The target is a polymerase nucleotidyl transferase domain-containing protein from Sphingobacteriales.

Target sequence: MLVFNHHGHLIPNTNIKSNLLEFQVEFVDKINTPRRYELFAKYNHYSSSLKAVLNELPLLQWIDGSFVTKKAAPGDIDLVTFIDDRSVNLLGGAIEQFKYPFSMEIYGVDAYLVKTYRREDKKYPLYIGDSMYWMNSFDKTQSGRNGKKLPKGFLEIIY

Starting nanobody, numbered sequentially rather than by an antibody scheme: QVKLEESGGGLVQAGGSLRLSCAASGSVNSNLVMGWFRQAPGKEREFVADILLFANLEYYADSVKGRFTIYRDNYKNTVYLQMNSLKPEDTAVYYCNAFNWKTLEQYWGQGTQVTVSS

Co-folded model of the target and the binder:
């Protein structure tokens, strides 16, 4: 069960494990605005398209932004998908459509990718570093007028 | 310094289940990646699964996906490997590993034997 503070932000300020049904119910059906249904449709189109080119492998995603708050009309959906480096290499240039700026141009979502590496790969620290970068970005609001960032949680789901 | 203590190994028939535990003590912090490697006789040590402690991010070798689950107790410095649908090819000594990605130090347990009979 998802918990919100008085600002409408998820708590605790970390990656909160959820699922697609809970994501839809809590942030689309219960809030029930045309903007949220529109954005959720874009998210589904993006994620189903990515899943299809990855031979229907499950997608581990972190979902952030005003969409995962109680805000009635959020601007967009921010997300990161974790994808094995071998899958990324296999797709070559086809992967570019699924990351910013083309993810916004083609699918209308602010999406990024984190390549995962096997533990024995010398690039394994890049996966850790990228994961920490997005955790540090997603676990708080963007700076407000006075430069303050407020703690907030974000969703982790498997699509 | 991180010390790792493994338990839970044993003998099980194919299709069975085991749960391995790795208790960590000492300088345990969120910079650790904890996980499991295994080594069968005459083979090189291979990665099984790990979990990044700062976000509980799980990663699995292809050979164990869908059958093994790694998880931790957030209040204890203990990582578990739930092994289901075990096959004879899963027979190996399983080693707990902790890797501090900031200092690049690694720590290894003594290993626990898992034997899967037909």
């Amino acid at each position: 069960m998802l918990v919100f503070n008085h600002h409408g932000h998820l708590i605790p300020n970390t990656n909160i494990k959820s699922n697609l049904l809970e994501f839809q119910v809590e942030f689309v059906d219960k809030i029930n605005t045309p903007r949220r249904y529109e954005l959720f449709a874009k998210y589904n189109h993006y994620s189903s398209s990515l899943k299809a080119v990855l031979n229907e492998l499950p997608l581990l995603q972190w979902i952030d932004g005003s969409f995962v708050t109680k805000k009635a009309a959020p601007g967009d959906i921010d997300l990161v998908t974790f994808i094995d480096d071998r899958s990324v290499n296999l797709l070559g240039g086809a992967i570019e459509q699924f990351k910013y700026p083309f993810s916004m141009e083609i699918y209308g979502v602010d999406a990024y990718l984190v390549k995962t590496y096997r533990r024995e790969d010398k690039k394994y620290p890049l996966y850790i570093g990228d994961s920490m970068y997005w955790m540090n970005s997603f676990d708080k609001t963007q700076s407000g007028r006075n430069g303050k960032k407020l703690p907030k949680g974000f969703l982790e789901i498997i699509y | 310094q991180v010390k790792l203590e493994e338990s839970g190994g044993g003998l099980v028939q194919a299709g069975g289940s085991l749960r391995l535990s790795c208790a960590a003590s000492g300088s345990v912090n969120s910079n650790l990646v904890m996980g499991w490697f295994r080594q069968a006789p005459g083979k090189e040590r291979e990665f099984v699964a790990d979990i990044l402690l700062f976000a509980n991010l799980e990663y699995y070798a292809d050979s164990v996906k869908g059958r093994f689950t790694i998880y931790r107790d957030n209040y204890k410095n203990t990582v578990y490997l739930q092994m289901n649908s075990l096959k004879p090819e899963d027979t190996a000594v399983y080693y707990c590993n902790a890797f501090n990605w900031k200092t690049l130090e690694q720590y290894w347990g003594q290993g626990t034997q898992v034997t899967v009979s037909s």

All structures and binding outcomes here are computed predictions, not laboratory measurements.

## Candidate 1

Problem: What follows from changing the binder's M to I at position 34 (CDR1), D to E at position 50 (CDR2) and F to L at position 99 (CDR3)?

Solution: The modelled interface improves, and this candidate becomes the incumbent, the best design so far. E50 keeps the salt bridge to target R119 and hydrogen bond to target Y124, and now also packs against that tyrosine. L99 retains contact with R119 but loses Y124, while neither residue at 34 makes steady contact. Credit cannot yet be divided.

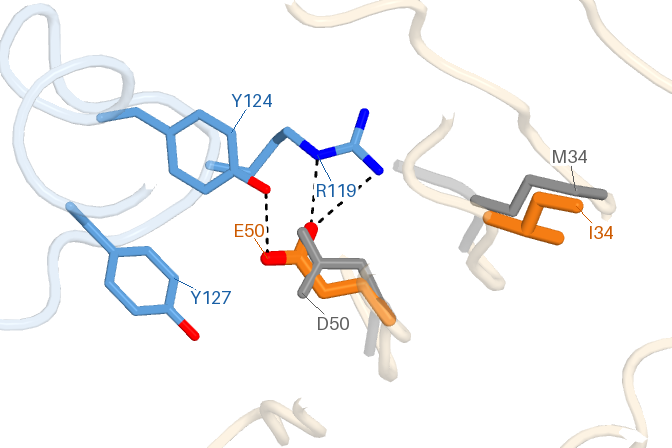
D to E at position 50 and M to I at position 34 near target R119, Y124 and Y127, with old side chains gray, new ones orange and target residues blue. The close-ups each come from a single predicted structure, whose polar contacts are dashed; the discussion ignores those that don't recur across predictions.

## Candidate 2

Problem: Does W to Y at position 101, in CDR3, matter?

Solution: Predicted binding is essentially unchanged, so the incumbent stays. Both rings pack against target I128 and M132, suggesting that a smaller aromatic suffices on this hydrophobic helix face. Binder Y59 loses its hydrogen bond to target D84 without evident cost.

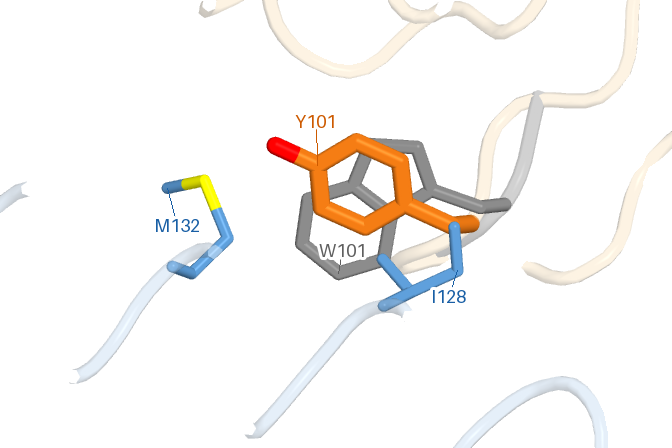
W to Y at position 101, with target I128 and M132.

## Candidate 3

Problem: How does the incumbent respond to L to G at position 52, N to Q at position 97 and L to F at position 99?

Solution: The modelled interface deteriorates sharply, and no reliable pose emerges. Previously, L52 packed against target Y127 and I128, while N97 hydrogen-bonded to target R119 and L99 leaned on it. Glycine may loosen CDR2 and glutamine may overreach, but neither is tested alone.

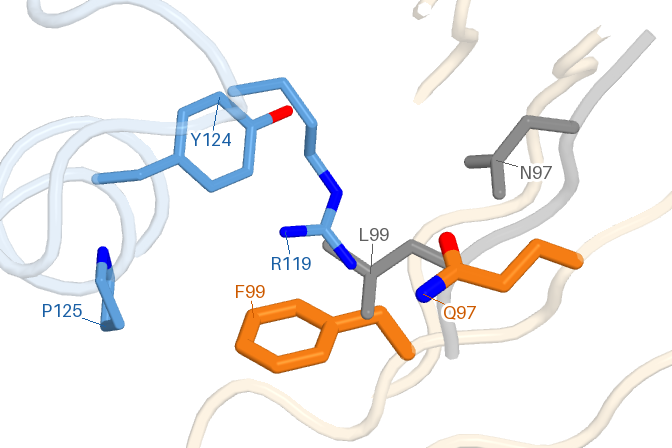
L to F at position 99 and N to Q at position 97, with target R119, Y124 and P125.

## Candidate 4

Problem: What comes of V to T at position 33, in CDR1, with E to N at position 58, in CDR2?

Solution: The pair is computed to be highly unfavorable. Like valine, T33 only grazes target R119, Y124 and I128. N58 loses the salt bridge to target K17, and the links from binder Y59 and D62 to target D84 and R86 disappear. Either substitution could be responsible.

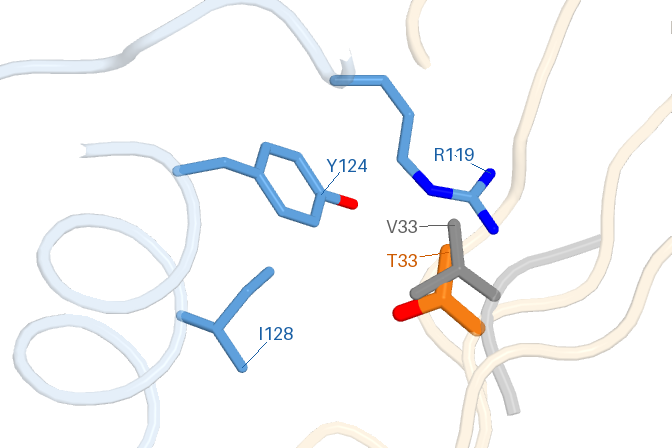
V to T at position 33, with target R119, Y124 and I128.

## Candidate 5

Problem: What happens in CDR2 with F to N at position 54 and A to S at position 55?

Solution: Predicted binding is much weaker. F54 covered target S131, M132 and M135, whereas N54 reaches only M132. S55 preserves alanine's backbone hydrogen bond to target N15 and packing on target W62. Losing a large nonpolar ring beside two methionines is the likelier cause, although contacts also change elsewhere.

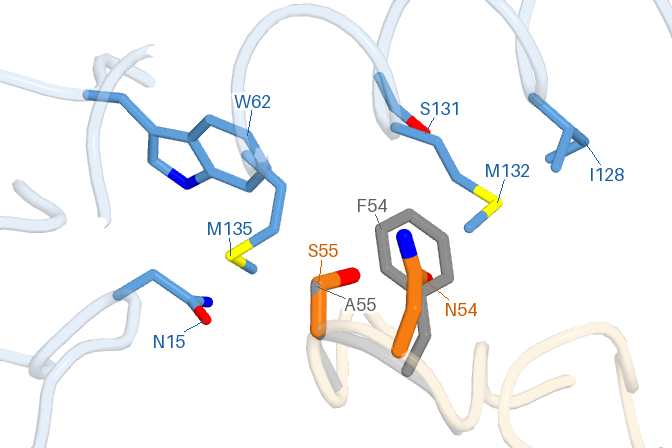
F to N at position 54 and A to S at position 55, with target N15, W62, I128, S131, M132 and M135.

## Candidate 6

Problem: What is the effect of L to K at position 57, Y to L at position 59 and N to Y at position 97?

Solution: The trio is predicted to destabilize the complex severely, leaving its arrangement uncertain. In the incumbent, L57 packs against target W62 and F82, Y59 contacts target D84 and R118, and N97 bonds to target R119. A charge against aromatic rings, or extra bulk beside the arginine, could each be costly.

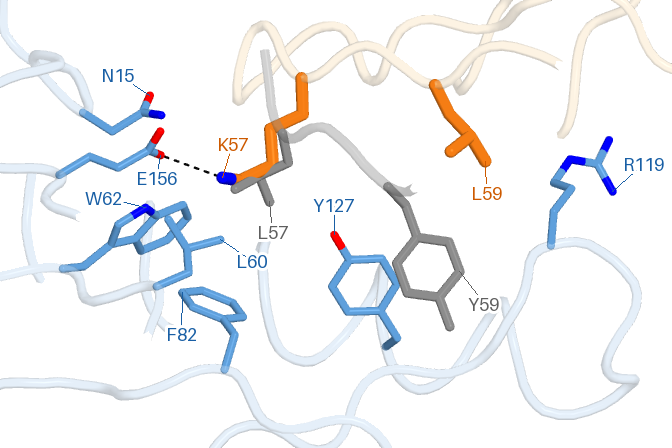
L to K at position 57 and Y to L at position 59, with target N15, L60, W62, F82, R119, Y127 and E156.

## Candidate 7

Problem: How does E to L at position 58 fare alone?

Solution: Predicted binding is stronger, making this the incumbent. The salt bridge to target K17 disappears, and leucine finds no steady partner. The contacts do not explain the gain, but that bridge appears dispensable.

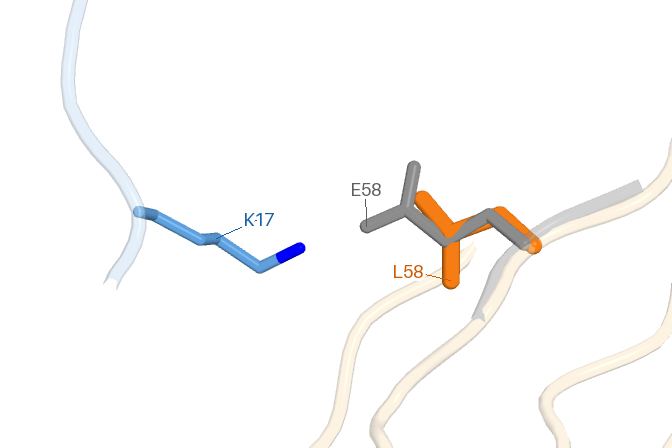
E to L at position 58, with target K17.

## Candidate 8

Problem: What do W to Y at position 101 and Q to E at position 106 do in CDR3?

Solution: The modelled interface holds level, and neither substitution is kept. Y101 again packs against target I128 and M132. E106 forms a salt bridge with target R119, which glutamine only brushed. Because binder E50 already pairs with that arginine, a second acid may add little.

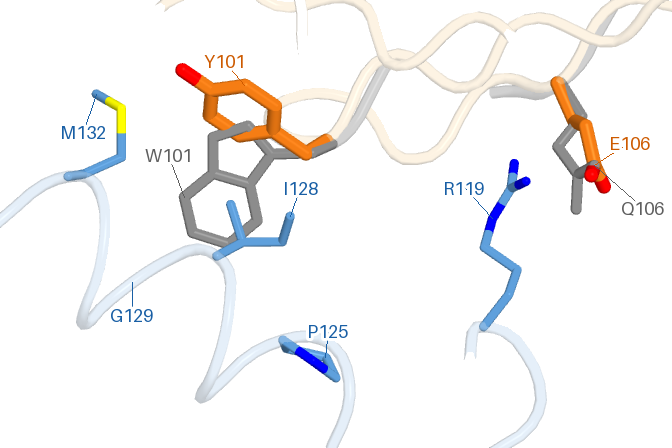
W to Y at position 101 and Q to E at position 106, with target R119, P125, I128, G129 and M132.

## Candidate 9

Problem: Where do F to K at position 54, Y to D at position 59 and L to W at position 99 lead?

Solution: They are computed to be very unfavorable, and the binder shifts. K54 gains a hydrogen bond to target N136 and a salt bridge to target D139, but loses target S131 and M135. D59 lets go of target R118, and W99 trades target R119 for Y124 and P125. The new polar bonds apparently cannot offset the combined disruption.

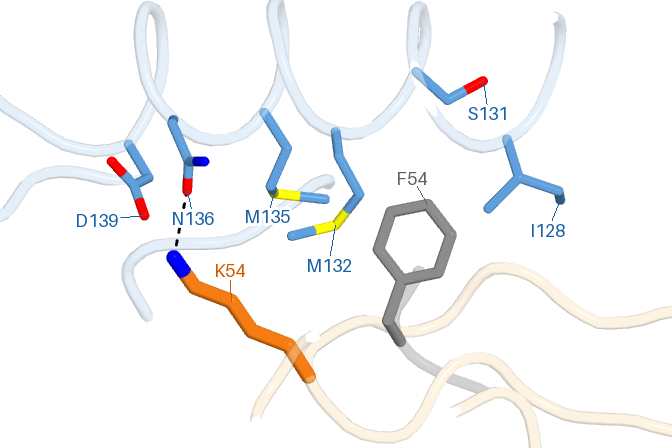
F to K at position 54, with target I128, S131, M132, M135, N136 and D139.

## Candidate 10

Problem: What results from L to V at position 57, N to T at position 97 and W to Y at position 101?

Solution: Predicted binding is far weaker, with no dependable placement of the binder. Y101 is tolerated in earlier candidates, so suspicion falls on the other two. Valine may fall short of target W62 and F82, and threonine may miss asparagine's hydrogen bond to target R119.

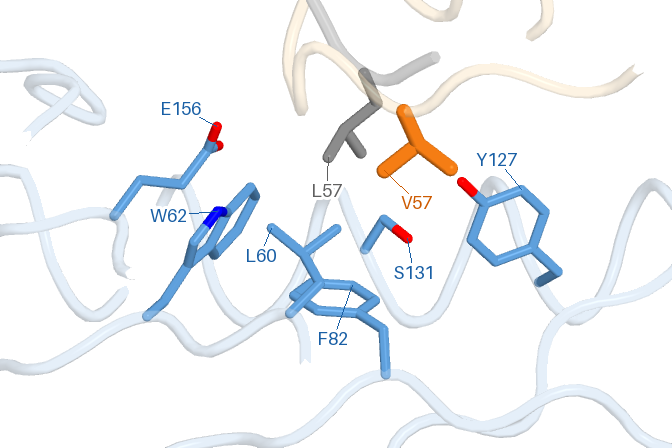
L to V at position 57, with target L60, W62, F82, Y127, S131 and E156.

## Candidate 11

Problem: What does E to D at position 50, a return to the starting residue, do?

Solution: The modelled interface deteriorates, so E50 stays. Aspartate still bonds to target R119 and Y124 but no longer packs against the tyrosine. This isolated reversal suggests that glutamate's extra methylene helps, and that it contributed to the first candidate's gain.

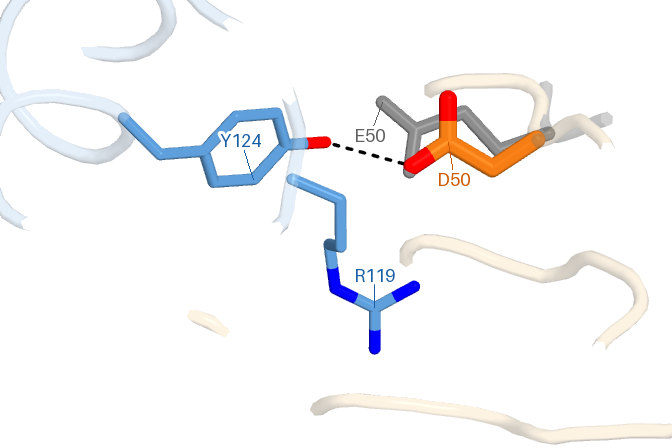
E to D at position 50, with target R119 and Y124.

## Candidate 12

Problem: How does W to Y at position 101 fare alongside L to N at position 104?

Solution: The pair is predicted to stabilize the complex and is carried forward. Y101 keeps the packing on target I128 and M132, while neither residue at 104 touches the target steadily. Tyrosine's earlier neutrality hints that N104 helps, perhaps through the shape of CDR3, but the contacts offer no explanation.

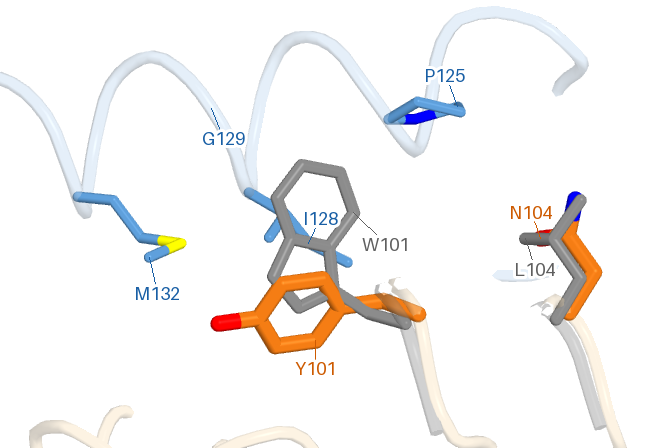
W to Y at position 101 and L to N at position 104, with target P125, I128, G129 and M132.

## Candidate 13

Problem: What follows from L to E at position 58, N to D at position 100 and E to K at position 105?

Solution: Predicted binding stays about the same, and the incumbent stands. E58 only skims target K17, and CDR3 positions 100 and 105 make no steady contact before or after. These charges may simply lie too far out to matter much.

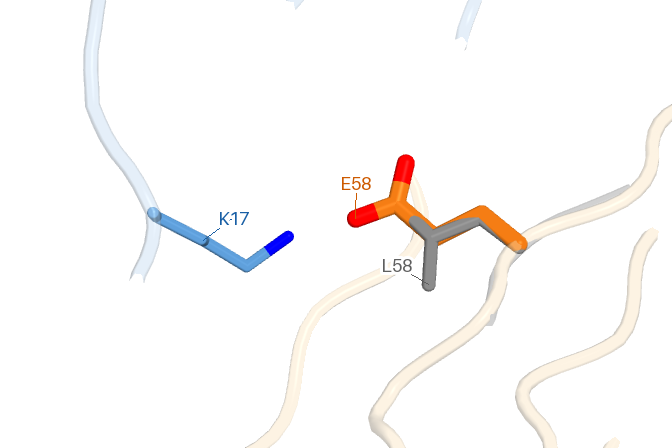
L to E at position 58, with target K17.

## Candidate 14

Problem: What happens when L to P at position 52 accompanies L to E at position 58 and E to K at position 105?

Solution: The combination is computed to be favorable and becomes the incumbent. P52 gives up leucine's contact with target Y127, E58 regains the salt bridge to target K17, and K105 has no steady partner. Binder V33 and F54 now pack against target I128, and V33 gains a backbone hydrogen bond to target R119, though a few contacts lapse elsewhere. Proline may reshape CDR2 helpfully, but the previous candidate also differs at position 100, so its role is not isolated.

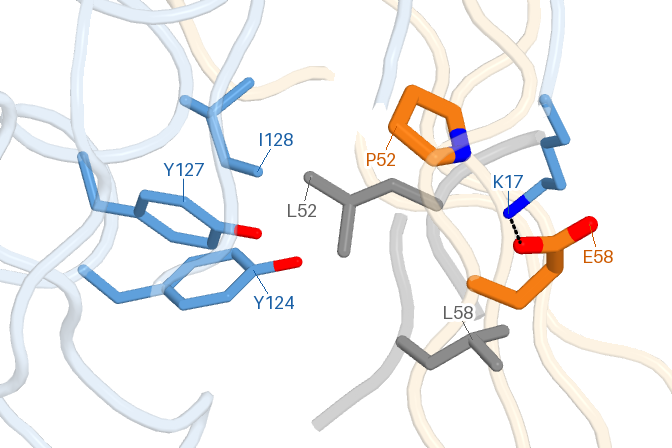
L to P at position 52 and L to E at position 58, with target K17, Y124, Y127 and I128.

## Candidate 15

Problem: What is the effect of Y to R at position 101?

Solution: The modelled interface deteriorates greatly. The incumbent's tyrosine lies across target P125, I128, G129 and M132, whereas arginine retains only I128 and M132. A flexible, charged chain probably covers this nonpolar surface less well than a flat ring.

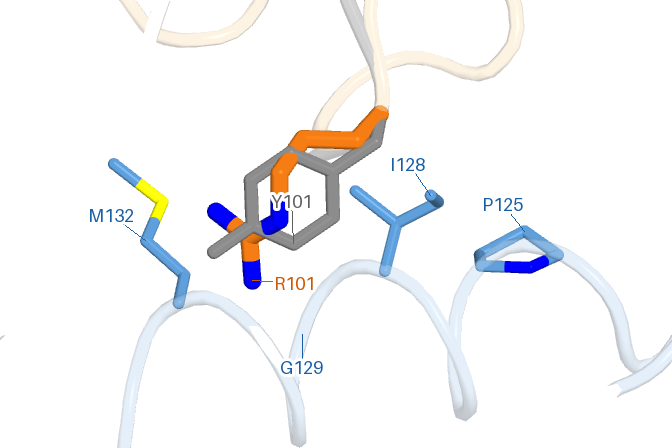
Y to R at position 101, with target P125, I128, G129 and M132.

## Candidate 16

Problem: What comes of F to I at position 54 with Y to N at position 101?

Solution: Predicted binding is much weaker, and the pose cannot be trusted. Both original rings rested on target I128 and M132, with F54 extending to target S131 and M135. The smaller replacements probably leave the helix poorly covered, though their effects cannot be separated.

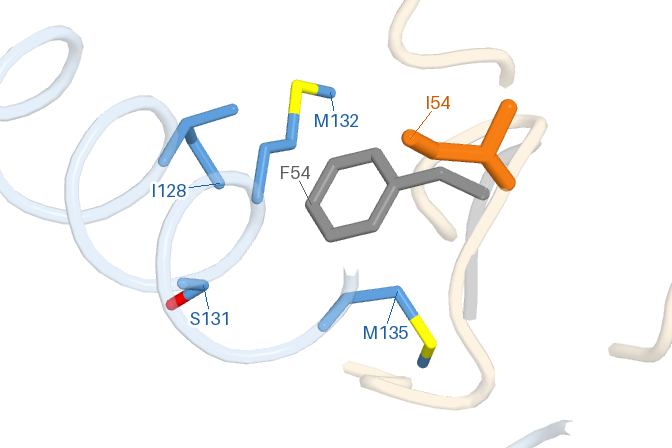
F to I at position 54, with target I128, S131, M132 and M135.

## Candidate 17

Problem: Does Y to F at position 59, in CDR2, make a difference?

Solution: The modelled interface is about as good as before, and Y59 stays. Phenylalanine loses steady contact with target R118, suggesting that neither this contact nor the hydroxyl matters much here.

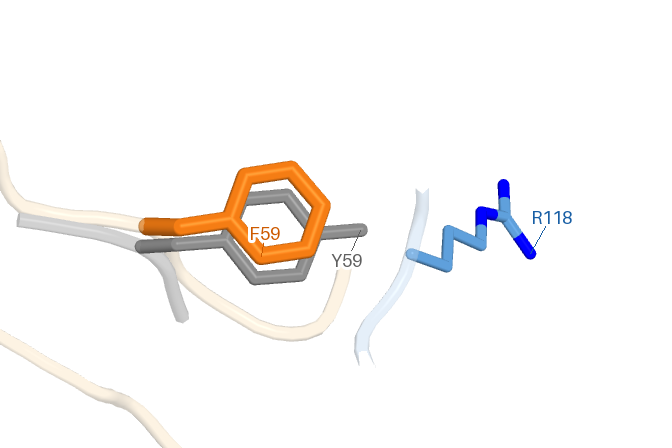
Y to F at position 59, with target R118.

## Candidate 18

Problem: How does V to Q at position 33 fare?

Solution: It is predicted to destabilize the complex considerably, so V33 stays. Q33 still touches target I128 but exchanges the backbone bond to target R119 for a hydrogen bond to target Y124. Binder N97 also loses its bond to R119, and binder E50 its packing on Y124. The longer, polar chain seems to disturb this network.

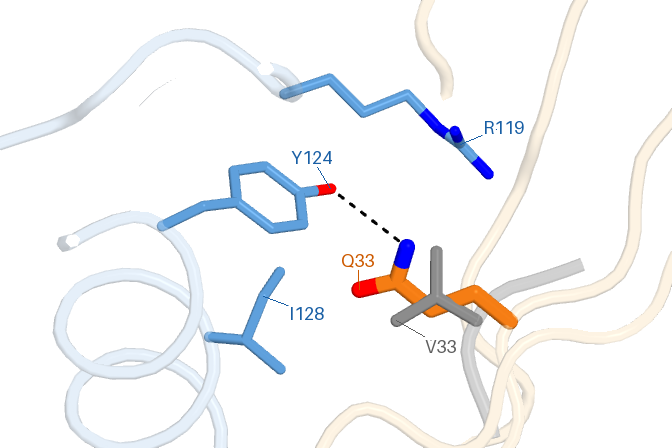
V to Q at position 33, with target R119, Y124 and I128.

## What the predictions favor

Candidate 14 is the overall best, with far stronger predicted binding than the start and a confidently modelled interface.

Final sequence: QVKLEESGGGLVQAGGSLRLSCAASGSVNSNLVIGWFRQAPGKEREFVAEIPLFANLEYYADSVKGRFTIYRDNYKNTVYLQMNSLKPEDTAVYYCNALNYKTNKQYWGQGTQVTVSS

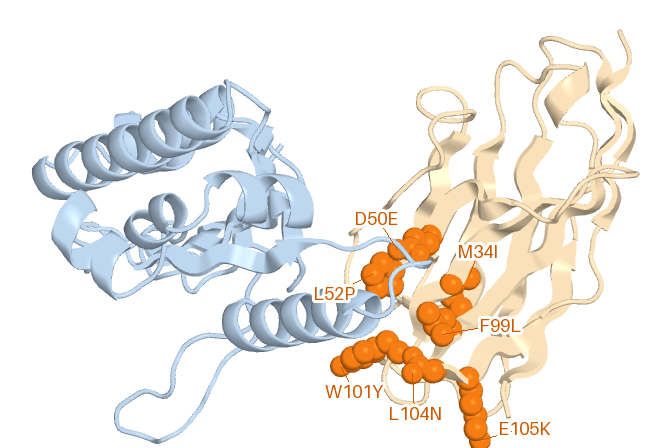
The final complex, with the target pale blue, the binder pale orange and side chains that differ from the start as orange spheres.

Around target R119 and Y124, the predictions favor glutamate over aspartate at binder position 50 and a compact valine at 33, supported by F37, N97 and L99. On the target helix bearing I128, M132 and M135, they favor aromatic rings: phenylalanine at binder position 54 and tyrosine or tryptophan at 101. Binder A55 and L57 supply nonpolar packing on target W62, although the case for keeping positions 54, 57 and 97 rests on combined substitutions. Binder P52 and N104 accompany predicted gains without steady target contact, while positions 58 and 59 allow some latitude.

The predictions argue against replacing the rings at binder positions 54 and 101 with charged or small polar side chains, and against a long polar residue at 33. Extra salt bridges offer no reliable gain in predicted binding.